Designing a minibinder for a Lactococcus DUF2577 family protein

Target sequence: MMKARGGSEQDYSDEVLGTVLSVSPLQIWIDAKQILTEDFLELSALVQENKIHVSLPVSSGGKAEGEITLWRGLQDGDTVRMLRVQKGQRFIVLERT

Starting binder, 63 residues: SMAEYMAVYEAILRKVNGDNTLVLNVEEWEEMAERLREFLKRNPEATQFQELLDIIEKALRLQ

Backbone model:
């Protein structure tokens, strides 16, 4: 059924799956043989690298320290779930699949 | 699993301050260490969490 949702696709966001071709520059291939570049992409926090500092004081007055990558960023070959919005002008990259 | 990963990830983020620094008191260190050990038993490949656990265990030994 071509219009089961009862409106134009532009009135609803929809899911688009993509495959990361490169990360610098960011390029994501989608099933329609389109390659999306950064101008079309907006990354959620779940697909961005998150590094934190750890600095725990110890009784001697020093510190137990390190830097931890809590969440890795996108890599070539990752598949992602995206939300197509703004009549296909923007894609929000939600998460890896 | 991703659900297990997200649960640990969110627990850590609740203790990260505005300078992107993990801040824990000693009781929280022990609780976090236990949580990380349980996760790592099922997900030993998550090396970043092993690294965090190593830092916390070092801090606990130096108390």
């Amino acid at each position: 059924m071509m219009k089961a949702r009862g409106g134009s696709e532009q009135d609803y966001s929809d899911e688009v799956l993509g495959t990361v071709l490169s990360v610098s520059p960011l390029q994501i291939w989608i099933d329609a043989k389109q390659i999306l570049t950064e101008d079309f992409l907006e990354l959620s926090a779940l697909v961005q690298e998150n590094k934190i500092h750890v600095s725990l004081p110890v009784s001697s007055g020093g510190k137990a320290e390190g830097e931890i990558t809590l969440w890795r960023g996108l890599q070539d070959g990752d598949t992602v779930r995206m939300l197509r919005v703004q009549k296909g002008q923007r894609f929000i990259v939600l998460e890896r699949t | 699993s991703m659900a297990e990963y997200m649960a640990v990830y969110e627990a850590i983020l609740r203790k990260v301050n505005g300078d992107n620094t993990l801040v824990l008191n000693v009781e929280e260190w022990e609780e976090m260490a236990e949580r990380l050990r349980e996760f790592l038993k099922r997900n030993p490949e998550a090396t970043q969490f092993q690294e965090l656990l190593d830092i916390i265990e070092k801090a606990l030994r130096l108390q």

The site on this DUF2577 protein lies mainly along its strands N50–V58 and A64–W71, which face the binder's three helices and short strand. All structures and binding effects here are inferred by computation, not observed in experiments. Each design makes swaps in the parent sequence, meaning the best binder so far.

1. Would you expect I12→L with I55→D to destabilise the complex? Prediction: yes, severely, and no reliable binding pose emerges. In the parent sequence, I12 touches target L70, while I55 lies against target V54, I68 and A64–G66. Burying a charged aspartate there is plausibly costly, though the two swaps are not tested separately.

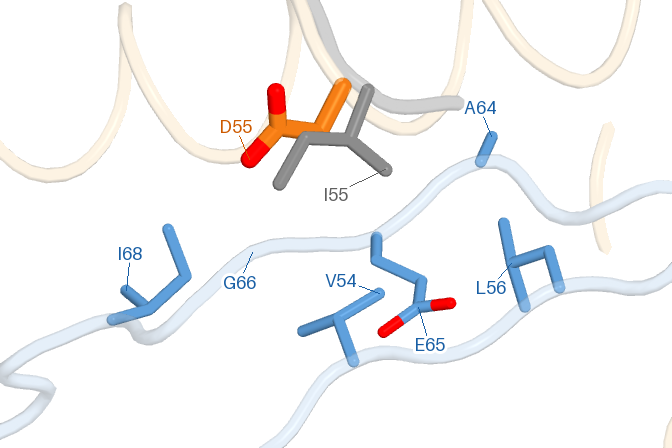
I55→D placed on the parent's pose near target V54 and I68, with the old side chain gray, the new one orange and target residues blue. Each close-up shows one of several predicted models, with close polar atoms joined by dashes; the text goes by what most predictions agree on, which may be fewer bonds.

2. What do K58→L and A59→M do to the interaction? Prediction: they loosen it greatly, leaving the pose uncertain. Before the swaps, binder K58 and A59 in helix 3 meet target A64 and L56, respectively. Methionine may be too large for the space alanine fills.

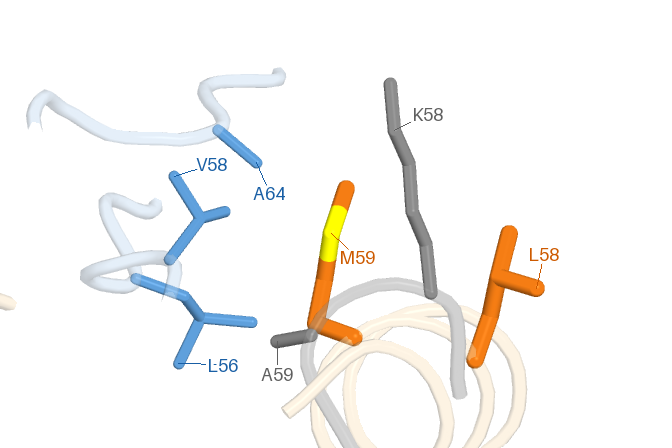
K58→L and A59→M beside target L56, V58 and A64.

3. What do F49→V and E51→F do to affinity? Prediction: they lower it sharply, with no dependable pose. Binder F49 only grazes target L70, and binder E51 grazes target E67 and I68. Such light contacts do not explain so large a loss.

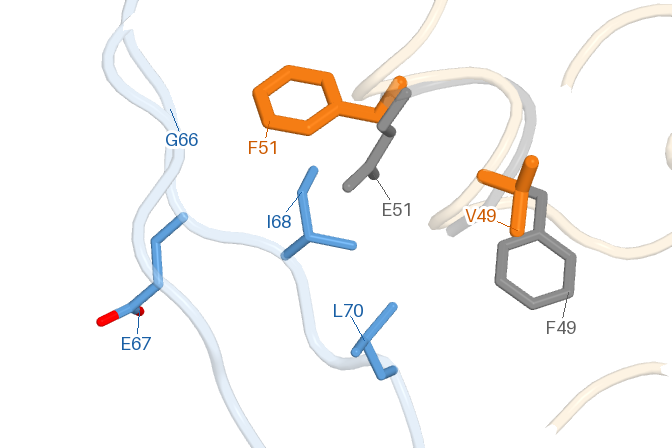
F49→V and E51→F placed on the parent's pose near target E67, I68 and L70.

4. What are N20→H and L22→T likely to do to binding? Prediction: diminish it greatly, with no convincing complex. Both original residues pair the binder's strand with the backbone of target H53. N20 also hydrogen-bonds to the backbone of target K51, and L22 covers target V54. The swaps may disturb this pairing and its hydrophobic support.

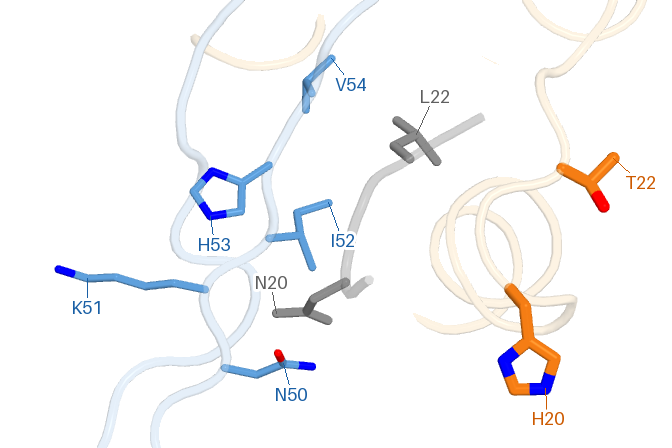
N20→H and L22→T placed on the parent's pose along target N50–V54.

5. Gain, loss or no change from E10→Q with W29→M? Prediction: a gain, and this becomes the parent sequence. Position 10 has no lasting target contact before or after. In helix 2, M29 keeps tryptophan's contact with target L56 and adds P57. Nearby, binder L24 meets target L56, and binder L22 gains a backbone hydrogen bond with target S55. Flexible methionine may let this region settle closer, although Q10 could also contribute.

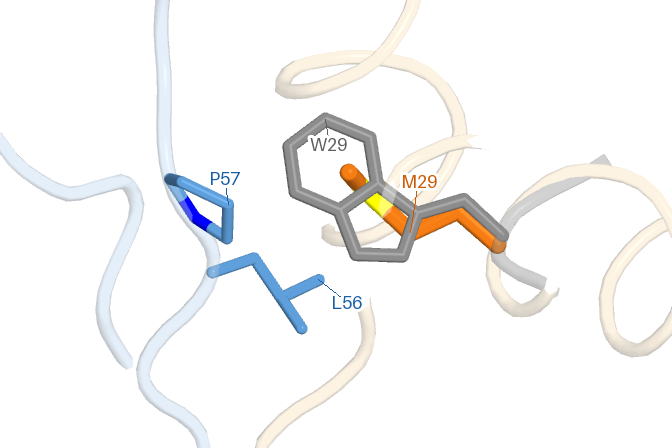
W29→M beside target L56 and P57.

6. Would you expect Y9→S with T21→H to destabilise the complex? Prediction: no, stability stays about the same. In helix 1, serine gives up tyrosine's hydrogen bond to target N50 and most of its packing against L46, L70 and W71. Binder L13 now reaches target L70 and W71, perhaps compensating. Binder position 21 still touches target H53.

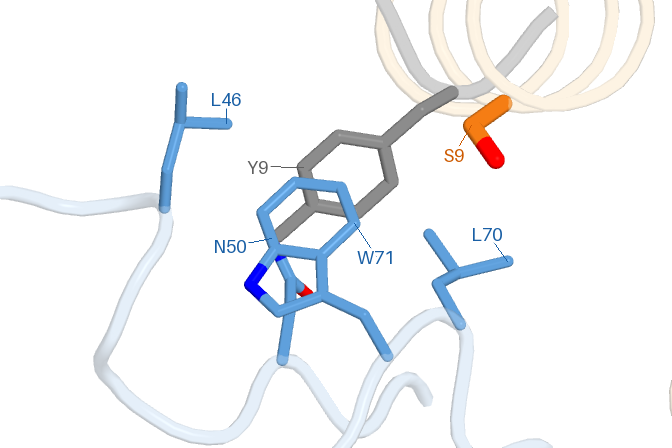
Y9→S beside target L46, N50, L70 and W71.

7. What happens to the interaction with L24→M and L52→W? Prediction: it loosens greatly. Loop position 24 stays on target L56, but position 52 in helix 3 leaves target V54 for I68 and L70. Binder Y9 also trades its hydrogen bond to target N50 for one to the L70 backbone. Bulky tryptophan may be shifting the wider interface.

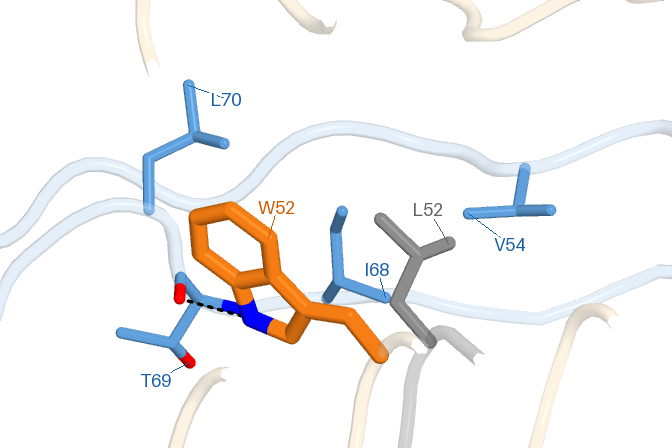
L52→W beside target V54 and I68–L70.

8. What do Y9→F and K15→F do to affinity? Prediction: they lower it. Lacking a hydroxyl, F9 touches target N50 without hydrogen-bonding to it, and it keeps target L70 while losing L46 and W71. Position 15 makes no persistent target contact either way, but an indirect effect remains possible.

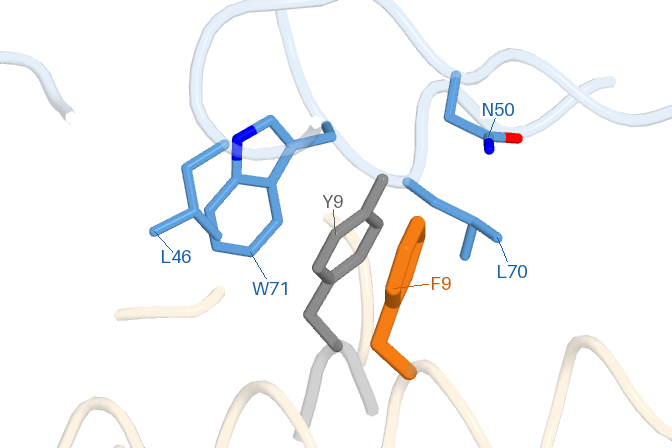
Y9→F among target L46, N50, L70 and W71.

9. What are Q48→F and Q63→F likely to do to binding? Prediction: diminish it greatly. At the binder's end, F63 rests on target P57–S59 without the hydrogen bonds Q63 makes. In helix 3, position 48 moves from target L70 to T69 and R72, while binder L52 and I55 leave target V54. The new aromatic contacts apparently fail to repay these losses.

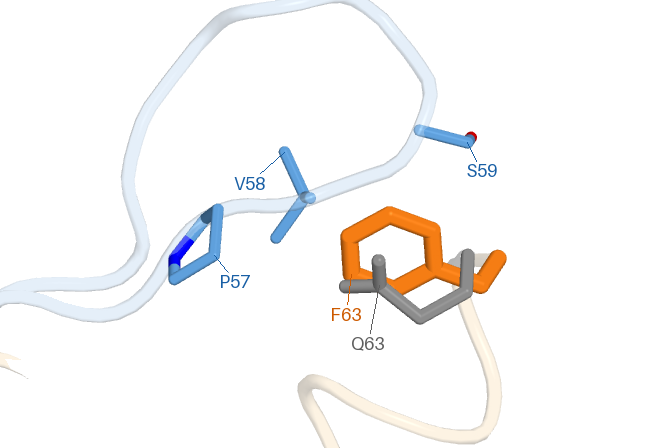
Q63→F beside target P57, V58 and S59.

10. Gain, loss or no change from M6→Y with Q48→Y? Prediction: no real change. Y6 keeps target L46 and W71, adding E95 and a hydrogen bond to the R96 backbone. Y48 extends from target L70 across T69–R72. However, binder L52 and I55 lose target V54, which may cancel the benefit.

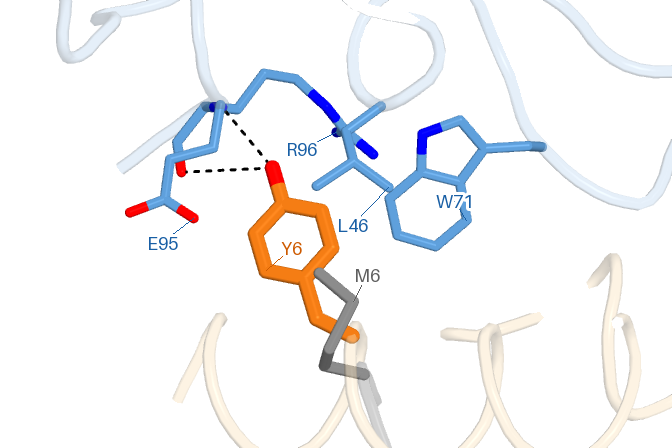
M6→Y beside target L46, W71, E95 and R96.

11. Would you expect Y9→F with I12→V to destabilise the complex? Prediction: yes, it is likely less stable. The smaller V12 still touches target L70. F9 retains target W71 this time, but again loses L46 and the N50 hydrogen bond. The repeat casts suspicion on phenylalanine, yet those losses cannot be the whole explanation, since the serine design tolerates them.

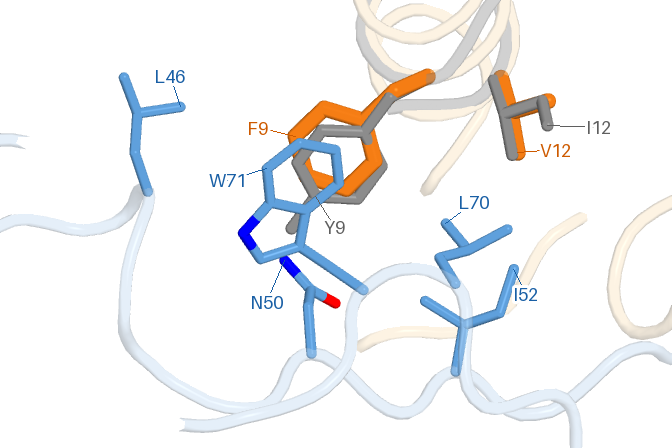
Y9→F and I12→V near target N50, I52, L70 and W71.

12. What do I12→F and Q63→W do to the interaction? Prediction: nothing notable; it holds. F12 preserves the contact with target L70. W63 loses the hydrogen bond to target S59 but lies along P57–S59 and still bonds to the P57 backbone. Tryptophan has an NH donor that phenylalanine lacks, which may explain the tolerance.

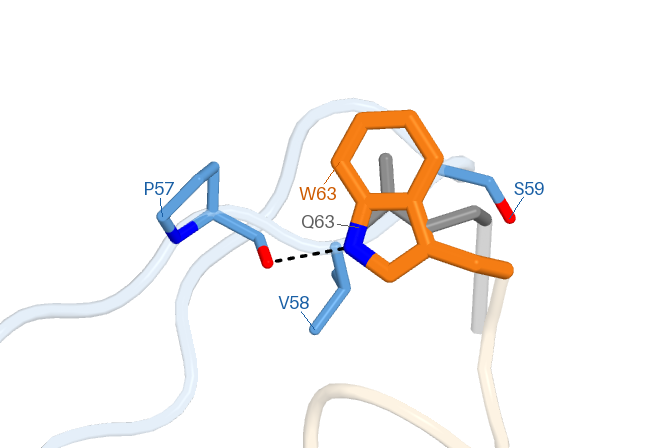
Q63→W beside target P57, V58 and S59.

13. What do L24→M and I55→V do to affinity? Prediction: they lower it. M24 stays against target L56. Whereas I55 nestles against target V54, A64 and I68, the shorter valine merely brushes V54 and L56, suggesting an underfilled hydrophobic patch.

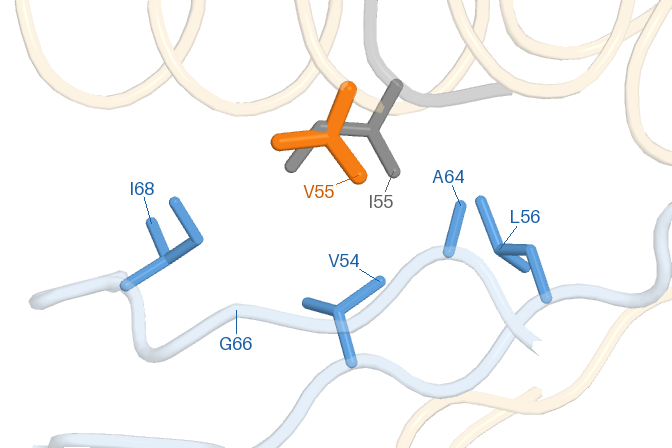
I55→V near target V54, L56, A64 and I68.

14. What are Y5→E and L13→Q likely to do to binding? Prediction: enhance it, and both helix 1 swaps join the parent sequence. E5 touches target W71, as tyrosine does. L13 hardly reaches target N50 and L70, whereas Q13 hydrogen-bonds to N50. Pairing two polar amides is a plausible source of the gain, though neither swap is tested alone.

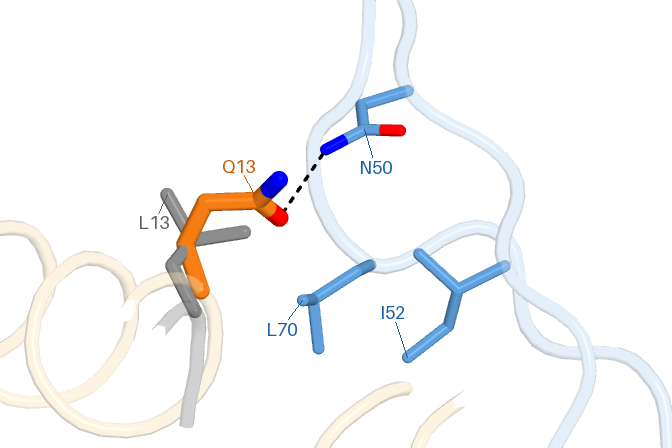
L13→Q near target N50, I52 and L70.

15. Gain, loss or no change from L24→F with M29→S? Prediction: essentially no change. Serine surrenders most of methionine's contact with target L56 and P57, while position 24 stays on L56. The larger F24 may compensate, as may new contacts from binder L52 and K58 to target I68 and A64.

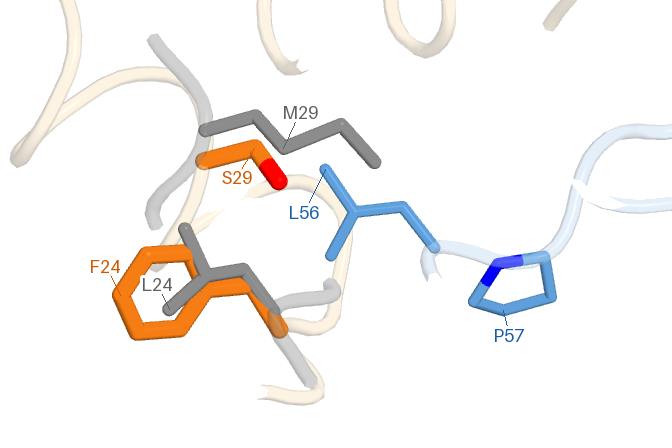
L24→F and M29→S beside target L56 and P57.

16. Would you expect V23→T with Q63→N to destabilise the complex? Prediction: no, stability holds steady. In the binder's loop, T23 turns a glancing contact into a hydrogen bond to the backbone of target S55, without evident net benefit. N63, an amide like glutamine, maintains hydrogen bonds to target P57 and S59.

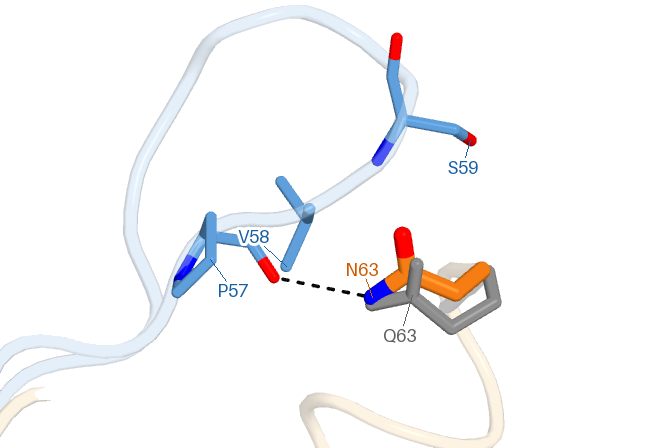
Q63→N beside target P57, V58 and S59.

17. What happens to the interaction with Y9→I and V23→F? Prediction: it loosens. Of tyrosine's target partners, I9 keeps only W71, and binder Q13 also loses its hydrogen bond to target N50. F23 sits more fully on target S55 than valine does, apparently too little to offset helix 1's losses.

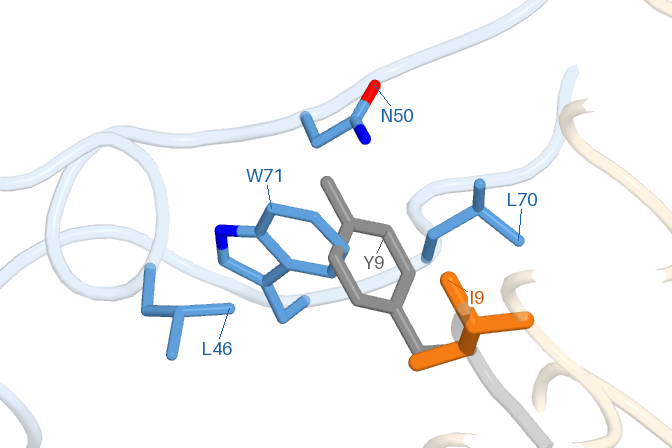
Y9→I near target L46, N50, L70 and W71.

18. What do L52→I and Q63→T do to affinity? Prediction: they lower it. Position 52 shifts from target V54 to I68. T63 touches target S59 but loses the hydrogen bonds to P57 and S59, and binder L62 loses its backbone pairing with target S59. Threonine may be too short to secure this end, though I52 could share responsibility.

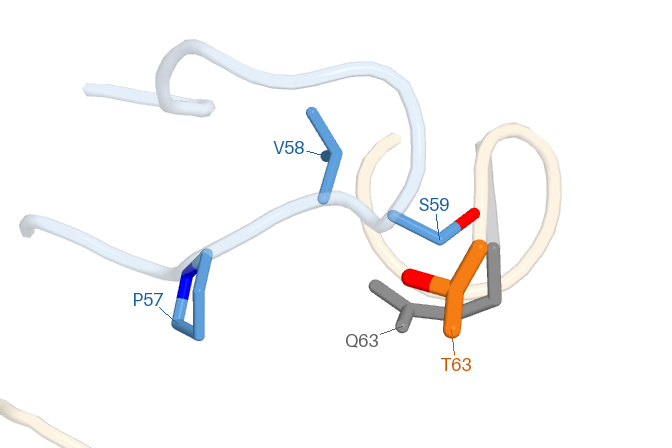
Q63→T beside target P57, V58 and S59.

The best overall is design 14, carrying Y5→E, E10→Q, L13→Q and W29→M. It is predicted to bind far better than the start, with a confidently modelled interface.

Final sequence: SMAEEMAVYQAIQRKVNGDNTLVLNVEEMEEMAERLREFLKRNPEATQFQELLDIIEKALRLQ

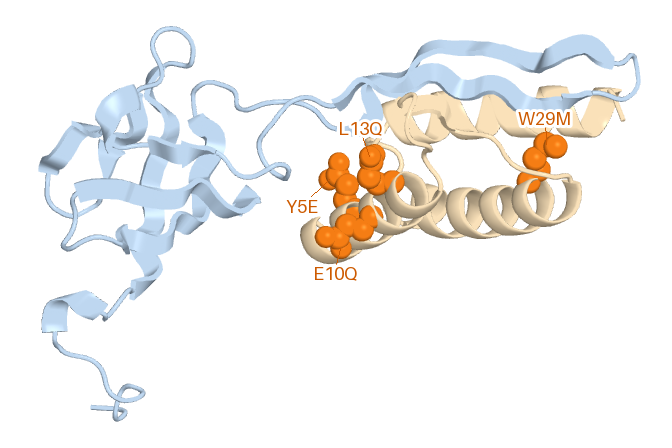
The final complex, with the target pale blue, the binder pale orange and side chains that differ from the start as orange spheres.

What does this target want from a binder? The predictions favour a paired strand flanked by well-fitted hydrophobic side chains. Binder N20 and L22 bond to the backbone of target K51, H53 and S55. Leucine at binder position 52 and isoleucine at 55 cover target V54, while binder L24, M29, I56 and the small A59 surround target L56.

At the polar contacts, the predictions favour binder Y9 and Q13 bonding to target N50, with the tyrosine ring also covering target L46, L70 and W71. Binder position 63 appears to suit a donor that reaches the backbone of target P57: glutamine, asparagine or tryptophan.

Because swaps come in pairs, individual cautions are inferences. The predictions disfavour aspartate or valine at 55, tryptophan or isoleucine at 52, phenylalanine or threonine at 63, and phenylalanine or isoleucine at 9, although serine there is tolerated in one design. They also argue against the pairs tried at 20 and 22, 49 and 51, and 58 and 59, and against bulk that adds contacts by displacing existing ones.